The binder covered a surface of an SRPBCC family protein from Aquimarina where a helix runs beside several loops and strands. Nonpolar side chains lay at its centre, with charged and polar ones around the rim.

Target sequence: MNCTIEIKHKYNTSSNNIWDILKTGNNVDKWFPFIASCDLTGEGVGAKRICKTQEGHTIAESIITIDEDDKIFTYIIDHHNLDTPTKNIWGRMQVLNENDETYVHWKLNFDLTQKLDDQLYIELEDGMKDLLQSGLVQLEMVATS

Starting binder, a 66-residue minibinder: MRLTKEEMERETAGMTRRQVLRFLRRYFAENANSPEARAAAFDLFMYMLVELQLRFPDEDEDEDEQ

Predicted starting complex, target first:
Amino acid sequence: MNCTIEIKHKYNTSSNNIWDILKTGNNVDKWFPFIASCDLTGEGVGAKRICKTQEGHTIAESIITIDEDDKIFTYIIDHHNLDTPTKNIWGRMQVLNENDETYVHWKLNFDLTQKLDDQLYIELEDGMKDLLQSGLVQLEMVATS
Amino acid sequence: MRLTKEEMERETAGMTRRQVLRFLRRYFAENANSPEARAAAFDLFMYMLVELQLRFPDEDEDEDEQ
């Protein structure tokens, strides 16, 4: 089953301040509390990053799109060993400036590796959204320090 | 206190699905005092969602409300 999760967060700083952090694909551990380390090989589109979670799991990713005009950053997860029942994961982060307000929209798309009924899927969705939201909240702290 | 997967399975044995979900939400909330504890709780939560699907296959096992 293919699934999509989306969250959005409003910022009190310029879109360029946020974008300058996100567009590198690096230093994810500096703003995403779930991530303990981020090791980027290469630069820009085609670069690969290896993230370790605070629990010691590995997330291997490839950077796919960096669109300066629309402030869109996309990546795929090549593999991971998390306990989440997900595969074929890609993510998209966009920095938006609407009515003089800055937003980040973060979208994940993935396939489930285990059938979940509607109630259990809602629990998975809520847990993943909560995790991603915690990263976007900390990103504001980093961007304004 | 942080639990292993085996300890969580034993702790929730005999509970209904709704009771397990309530327990997991409380456990996750109570174990978010550090990035390490939160990550472990998140992983365990995701593990248990799969376990609940297997333990309570697509049935009307809405459990007893306490």

Nothing was measured in a lab: all structures and outcomes were computational predictions.

## Candidate 1

The first substitutions in the binder were Arg17Ser/Leu21Arg/Val50Thr. Arg17 had formed a salt bridge with target Asp117, Leu21 had rested against target Gln119, Leu120 and Glu123, and Val50 against target Pro85 and Gln114. Compared with the starting design, the trio was predicted to reduce affinity sharply. No reliable pose emerged, perhaps because a charge pair was removed while two nonpolar contacts turned polar.

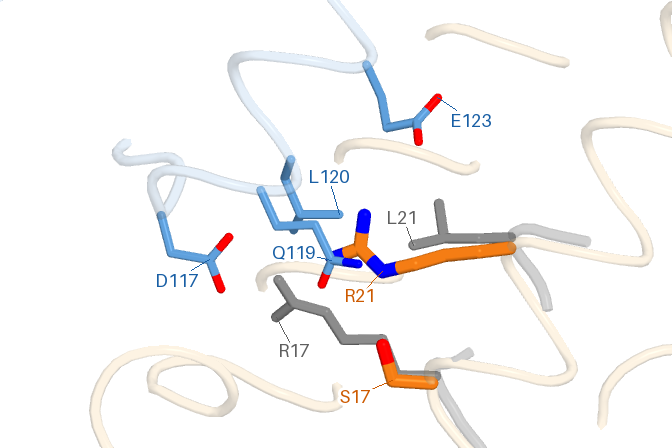
Leu21Arg and Arg17Ser overlaid near target Asp117, Gln119, Leu120 and Glu123, with old side chains gray, new ones orange and target residues blue. Throughout, dashed lines are the polar contacts of just the one model drawn; the description keeps to bonds found in a majority of the models.

## Candidate 2

Arg17Trp/Leu21Trp/Ala39Tyr changed two of the same positions, plus Ala39, which had nestled against target Phe34 and Gln54. The computed call was that binding was far down. The binder could not be placed with confidence; three large rings may have overcrowded the interface.

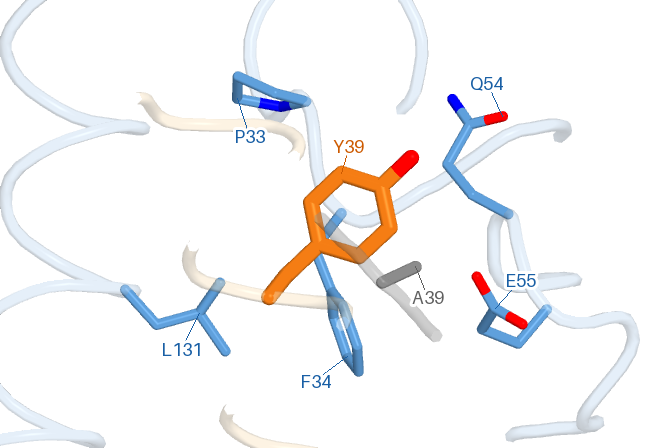
Ala39Tyr beside target Pro33, Phe34 and Gln54.

## Candidate 3

Before Arg25Lys/Ala40Asp/Phe42Val, Arg25 had paired with target Glu123, Ala40 had grazed target Glu55, and Phe42 had sat among target Phe34, Thr84, Met128 and Leu131. The modelled complex appeared much less stable than the running best. The binder shifted, with Val42 meeting target Ile72 and neither Lys25 nor Asp40 holding a contact. Valine was plausibly too small for the original nonpolar hollow.

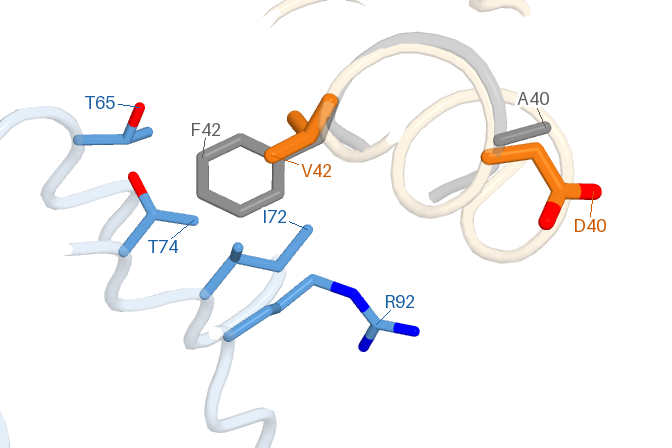
Phe42Val and Ala40Asp in superposed binders, with target Thr65, Ile72, Thr74 and Arg92.

## Candidate 4

In Glu9Leu/Asp43Glu/Leu54Lys, the main interface position was Asp43, which had hydrogen-bonded to target His57 close to the like-charged target Asp83. Glu9 had no lasting contact, and Leu54 had only brushed target Gln114. The variant was predicted to bind tighter and became the running best.

Glu43 kept the His57 bond, reached target Phe34 and Leu82, and added a hydrogen bond to the backbone of Asp83, whose charge remained nearby. Leu9 and Lys54 gained nothing. The extra reach of glutamate was the likeliest reason, though it was not tested alone.

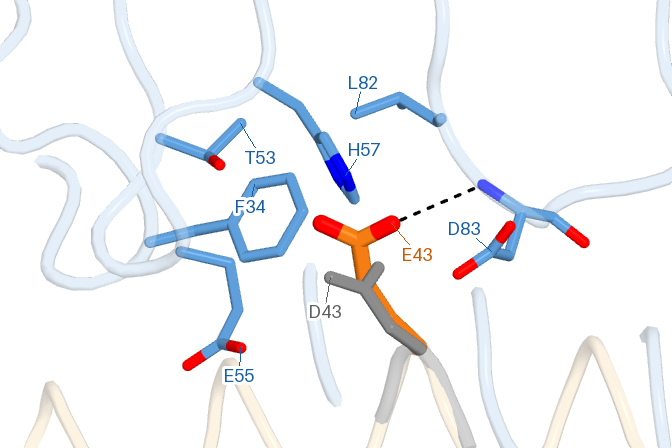
Asp43Glu among target Phe34, His57, Leu82 and Asp83.

## Candidate 5

Lys5Arg/Ala40Lys/Glu61Asp replaced a lysine paired with target Asp83, an alanine against target Glu55 and a glutamate with no stable partner. With these, the binder likely ranked below the running best. Arg5 kept the salt bridge and Lys40 lay along target Gln54 and Glu55. Binder Glu43, however, traded Leu82 and the Asp83 backbone for a hydrogen bond to target Thr53, which may have been a poor exchange.

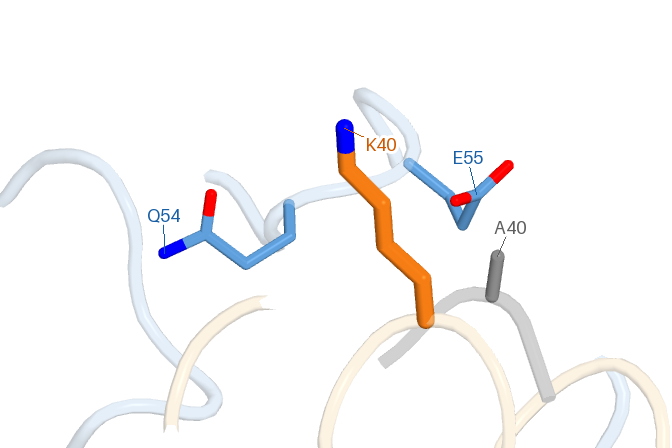
Ala40Lys next to target Gln54 and Glu55.

## Candidate 6

Glu43Gln/Val50Ile/Leu52Ile altered the glutamate bonded to target His57 and Asp83, the valine on target Pro85 and Gln114, and the leucine on target Leu120. In silico, the set lowered affinity. Gln43 held His57 and Phe34 but lost Leu82 and the backbone bond, Ile50 lost Gln114, and Ile52 stayed on Leu120. Binder Phe42 and Met46 also shed contacts, suggesting that their helix sat less snugly.

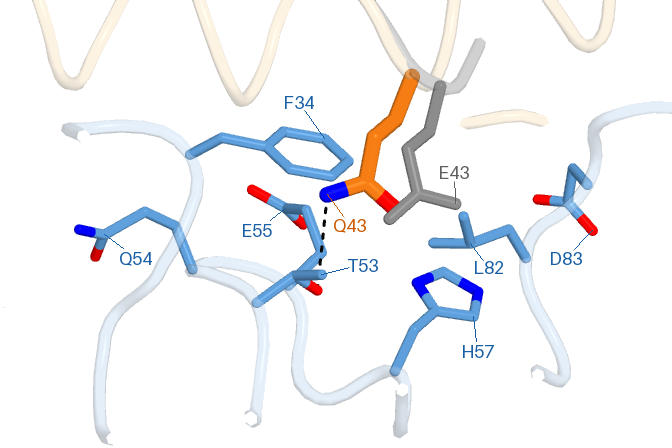
Glu43Gln with target Phe34, His57, Leu82 and Asp83.

## Candidate 7

Leu21Phe/Ala39Gly/Glu43Asp changed the leucine on the target helix and the alanine on target Phe34 and Gln54, and restored the original residue facing target His57. The combination was predicted to reduce affinity. Phe21 kept the same neighbours, but Gly39 only skimmed the surface and Asp43 retained just His57. Both shortened residues probably cost packing, and glycine also tends to destabilize helices.

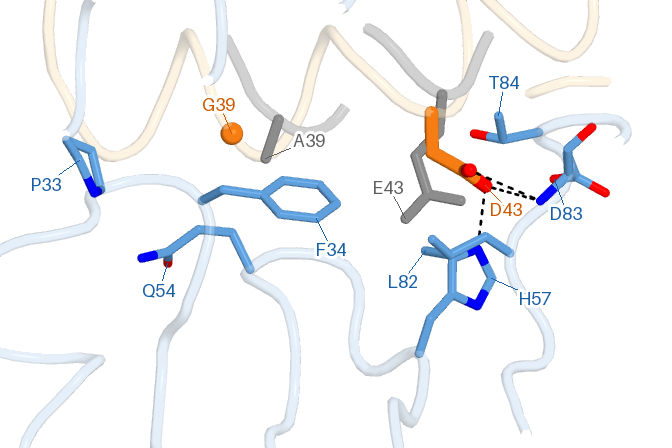
Glu43Asp and Ala39Gly near target Phe34, Gln54, His57 and Asp83.

## Candidate 8

Ala41Leu/Lys54Leu/Glu59Gly involved peripheral positions, of which only Lys54 had even brushed the target, at Gln114. Predicted binding was flat, and the running best was retained. Leu41 found no partner, Leu54 still brushed Gln114, and Gly59 grazed target Asp117. Reversing Leu54Lys without evident cost hinted that it had mattered little in candidate 4.

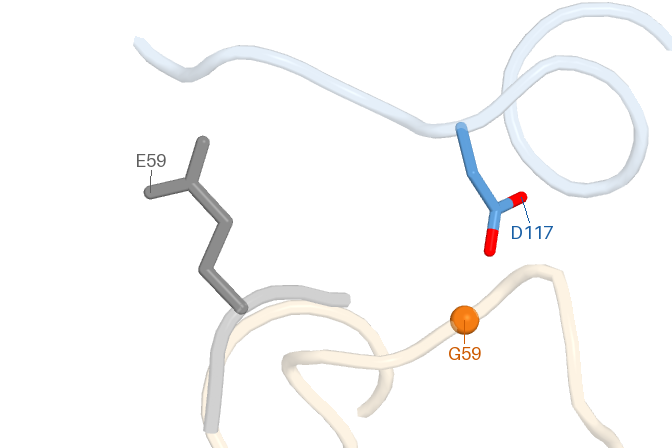
Glu59Gly in superposed binders, near target Asp117.

## Candidate 9

Ala39Thr/Met46Glu/Leu49Glu replaced the alanine on target Phe34, a methionine against target Thr84, Leu124 and Gly127, and a leucine against target Glu123 and Leu124. The computed complex appeared far less stable than the running best. It had no dependable pose. Burying two carboxylates against nonpolar surface, near acidic Glu123, was probably costly.

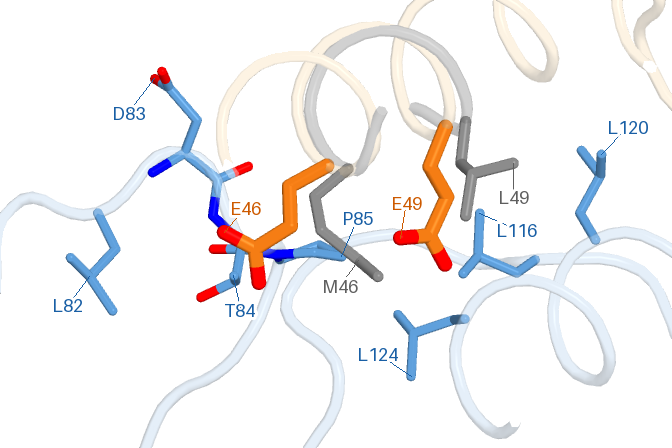
Met46Glu and Leu49Glu overlaid near target Thr84, Pro85, Leu120 and Leu124.

## Candidate 10

Leu21Ile/Phe42Tyr/Leu49Phe exchanged two leucines flanking target Glu123 and the phenylalanine lodged by target Phe34, Met128 and Leu131. The variant was predicted to bind much more weakly. Its placement was uncertain. The swaps looked conservative, but a buried hydroxyl, a larger ring or altered branching could each have spoiled a close fit.

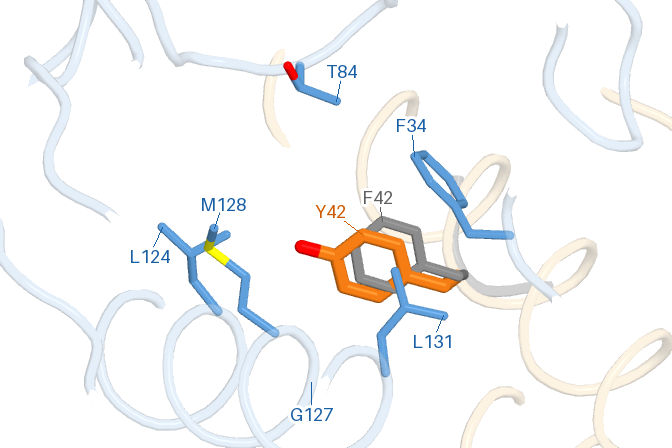
Phe42Tyr among target Phe34, Thr84, Met128 and Leu131.

## Candidate 11

Arg17Met/Leu21Ser/Glu43Leu removed the arginine bonded to target Asp117 and Gln119, the leucine beside target Leu120, and the glutamate bonded to target His57 and Asp83. This binder likely ranked well below the running best. Met17 kept only Leu120, Ser21 hydrogen-bonded to target Glu123, and Leu43 touched target Phe34 and Glu55. One new hydrogen bond apparently could not replace the lost packing and polar anchors.

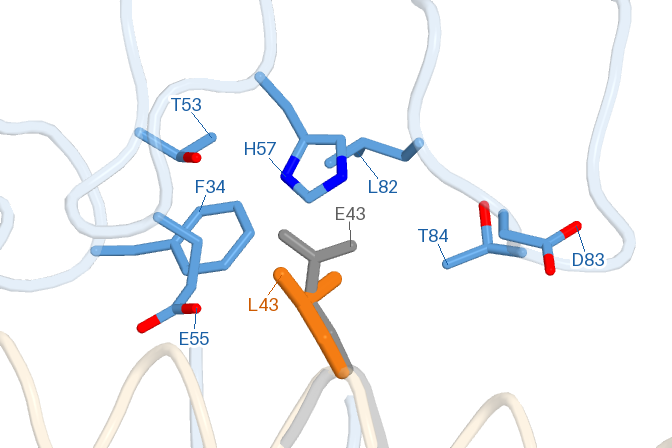
Glu43Leu beside target Phe34, Glu55, His57 and Asp83.

## Candidate 12

Before Arg2Val/Leu21Tyr/Val50Ile, Arg2 had made only glancing contact with target Glu55, while Leu21 lay on the target helix and Val50 on target Pro85. In silico, the substitutions lowered affinity greatly. No trustworthy pose resulted. Phe21 and Ile50 had each permitted one earlier, so the contacts left the size of this drop unexplained.

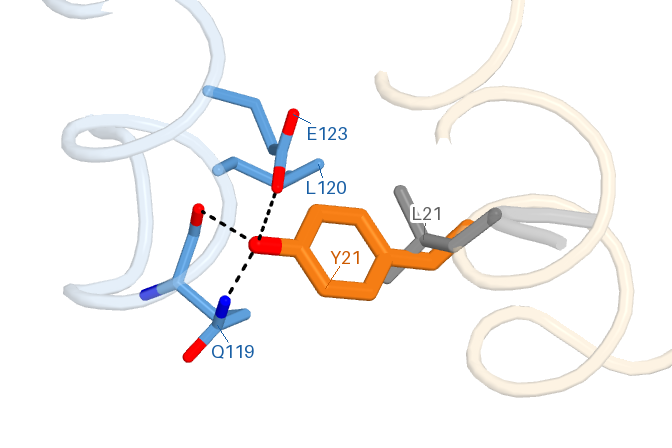
Leu21Tyr facing target Gln119, Leu120 and Glu123.

## Candidate 13

Lys5Arg/Tyr47Ala/Val50Asn changed two residues that met target Asp83, Lys5 by a salt bridge and Tyr47 by packing, along with the valine on target Pro85. The set was predicted to reduce affinity severely. The binder had no well-defined position. Alanine offered Asp83 little, and polar asparagine probably suited the proline ring poorly.

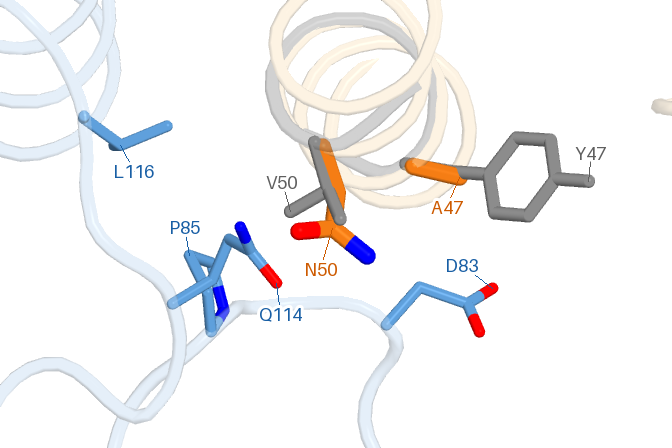
Val50Asn and Tyr47Ala overlaid near target Asp83, Pro85 and Gln114.

## Candidate 14

Lys5Arg/Arg38Leu/Tyr47Asn changed the same two partners of target Asp83, plus Arg38, which had scarcely reached target Ser134 in the running best. Predicted binding was up, and this variant became the running best.

Leu38 settled against target Pro33, Phe34 and Leu131, extending the nonpolar contact beside binder Phe42. Asn47 hydrogen-bonded to both the side chain and backbone of Asp83, while Arg5 merely grazed it. Binder Phe28 also reached target Gly127. Leu38 and Asn47 each seemed a better chemical match for their surroundings, but their shares could not be separated.

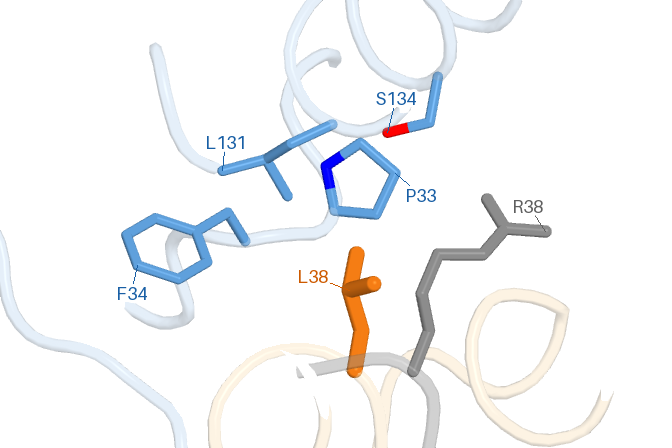
Arg38Leu with target Pro33, Phe34, Leu131 and Ser134.

## Candidate 15

In Val20Thr/Glu36Leu/Leu52Ile, Val20 had no persistent target contact, Glu36 had skimmed target Gln54 and Glu55, and Leu52 had leaned on target Leu120. The modelled complex appeared less stable than the running best. Leu36 met target Pro33 and Gln54, Ile52 kept Leu120, and Thr20 stayed clear. Binder Leu21, Phe28 and Leu38 lost target Glu123, Gly127 and Pro33 respectively, so gains at the edge may have displaced better packing.

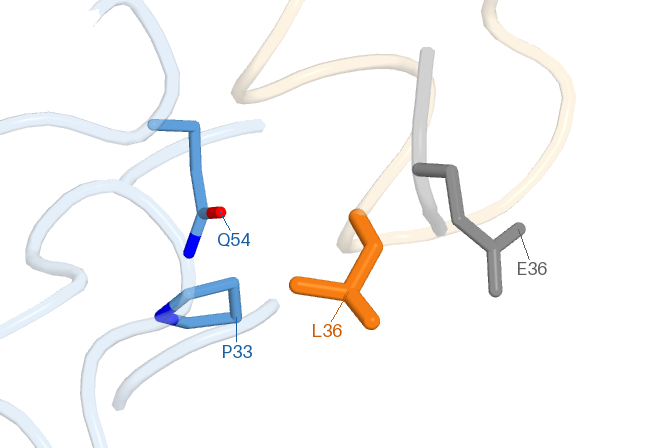
Glu36Leu in superposed binders, beside target Pro33 and Gln54.

## Candidate 16

Phe28Tyr/Phe42Ser/Leu52Val altered the ring on target Gly127, the ring among target Phe34, Thr84, Met128 and Leu131, and the leucine on target Leu120. The variant was predicted to bind far more weakly. Tyr28 hydrogen-bonded to the Gly127 backbone and Val52 kept Leu120, but Ser42 touched only Leu131, and binder Leu38 lost Pro33 and Phe34. Emptying the central hollow was the probable cause.

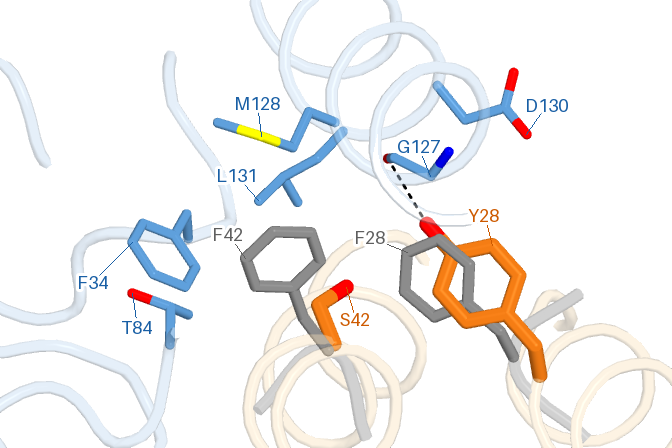
Phe42Ser and Phe28Tyr near target Phe34, Gly127, Met128 and Leu131.

## The resulting design

The overall best was candidate 14, carrying Lys5Arg/Glu9Leu/Arg38Leu/Asp43Glu/Tyr47Asn/Leu54Lys. It was predicted to bind better than the start, with a confidently modelled interface.

Final sequence: MRLTREEMLRETAGMTRRQVLRFLRRYFAENANSPEALAAAFELFMNMLVELQKRFPDEDEDEDEQ

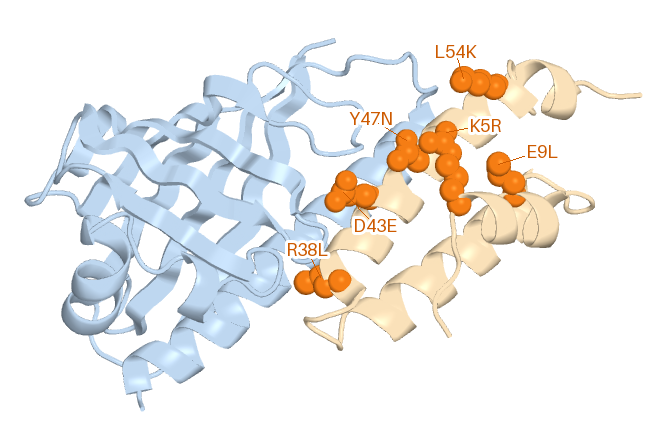
The whole final complex, with the target pale blue, the binder pale orange and side chains differing from the start as orange spheres.

## What this target wanted

The predictions favored a closely fitted nonpolar core on the binder's third helix. Phe42 filled the hollow by target Phe34, Met128 and Leu131, with Leu38 and the small Ala39 alongside. Met46 and Leu49 covered target Leu124, Val50 met target Pro85, and Leu52 joined Leu21, from the second helix, on target Leu120.

Around that core, they favored polar side chains of the right reach: Glu43 for target His57 and the Asp83 backbone, Asn47 for Asp83, and Arg17 and Arg25 for target Asp117 and Glu123. Binder Gln53, never varied, bonded to the Asp117 backbone.

Because substitutions always came in groups, the cautions remained inferences. The predictions argued against shrinking Phe42 or adding a hydroxyl to it, placing acids at binder positions 46 and 49, shortening Glu43 or removing its carboxylate, and giving up Arg17. Every candidate that replaced Leu21, Ala39 or Val50 also fared worse, even when the replacement was chemically similar.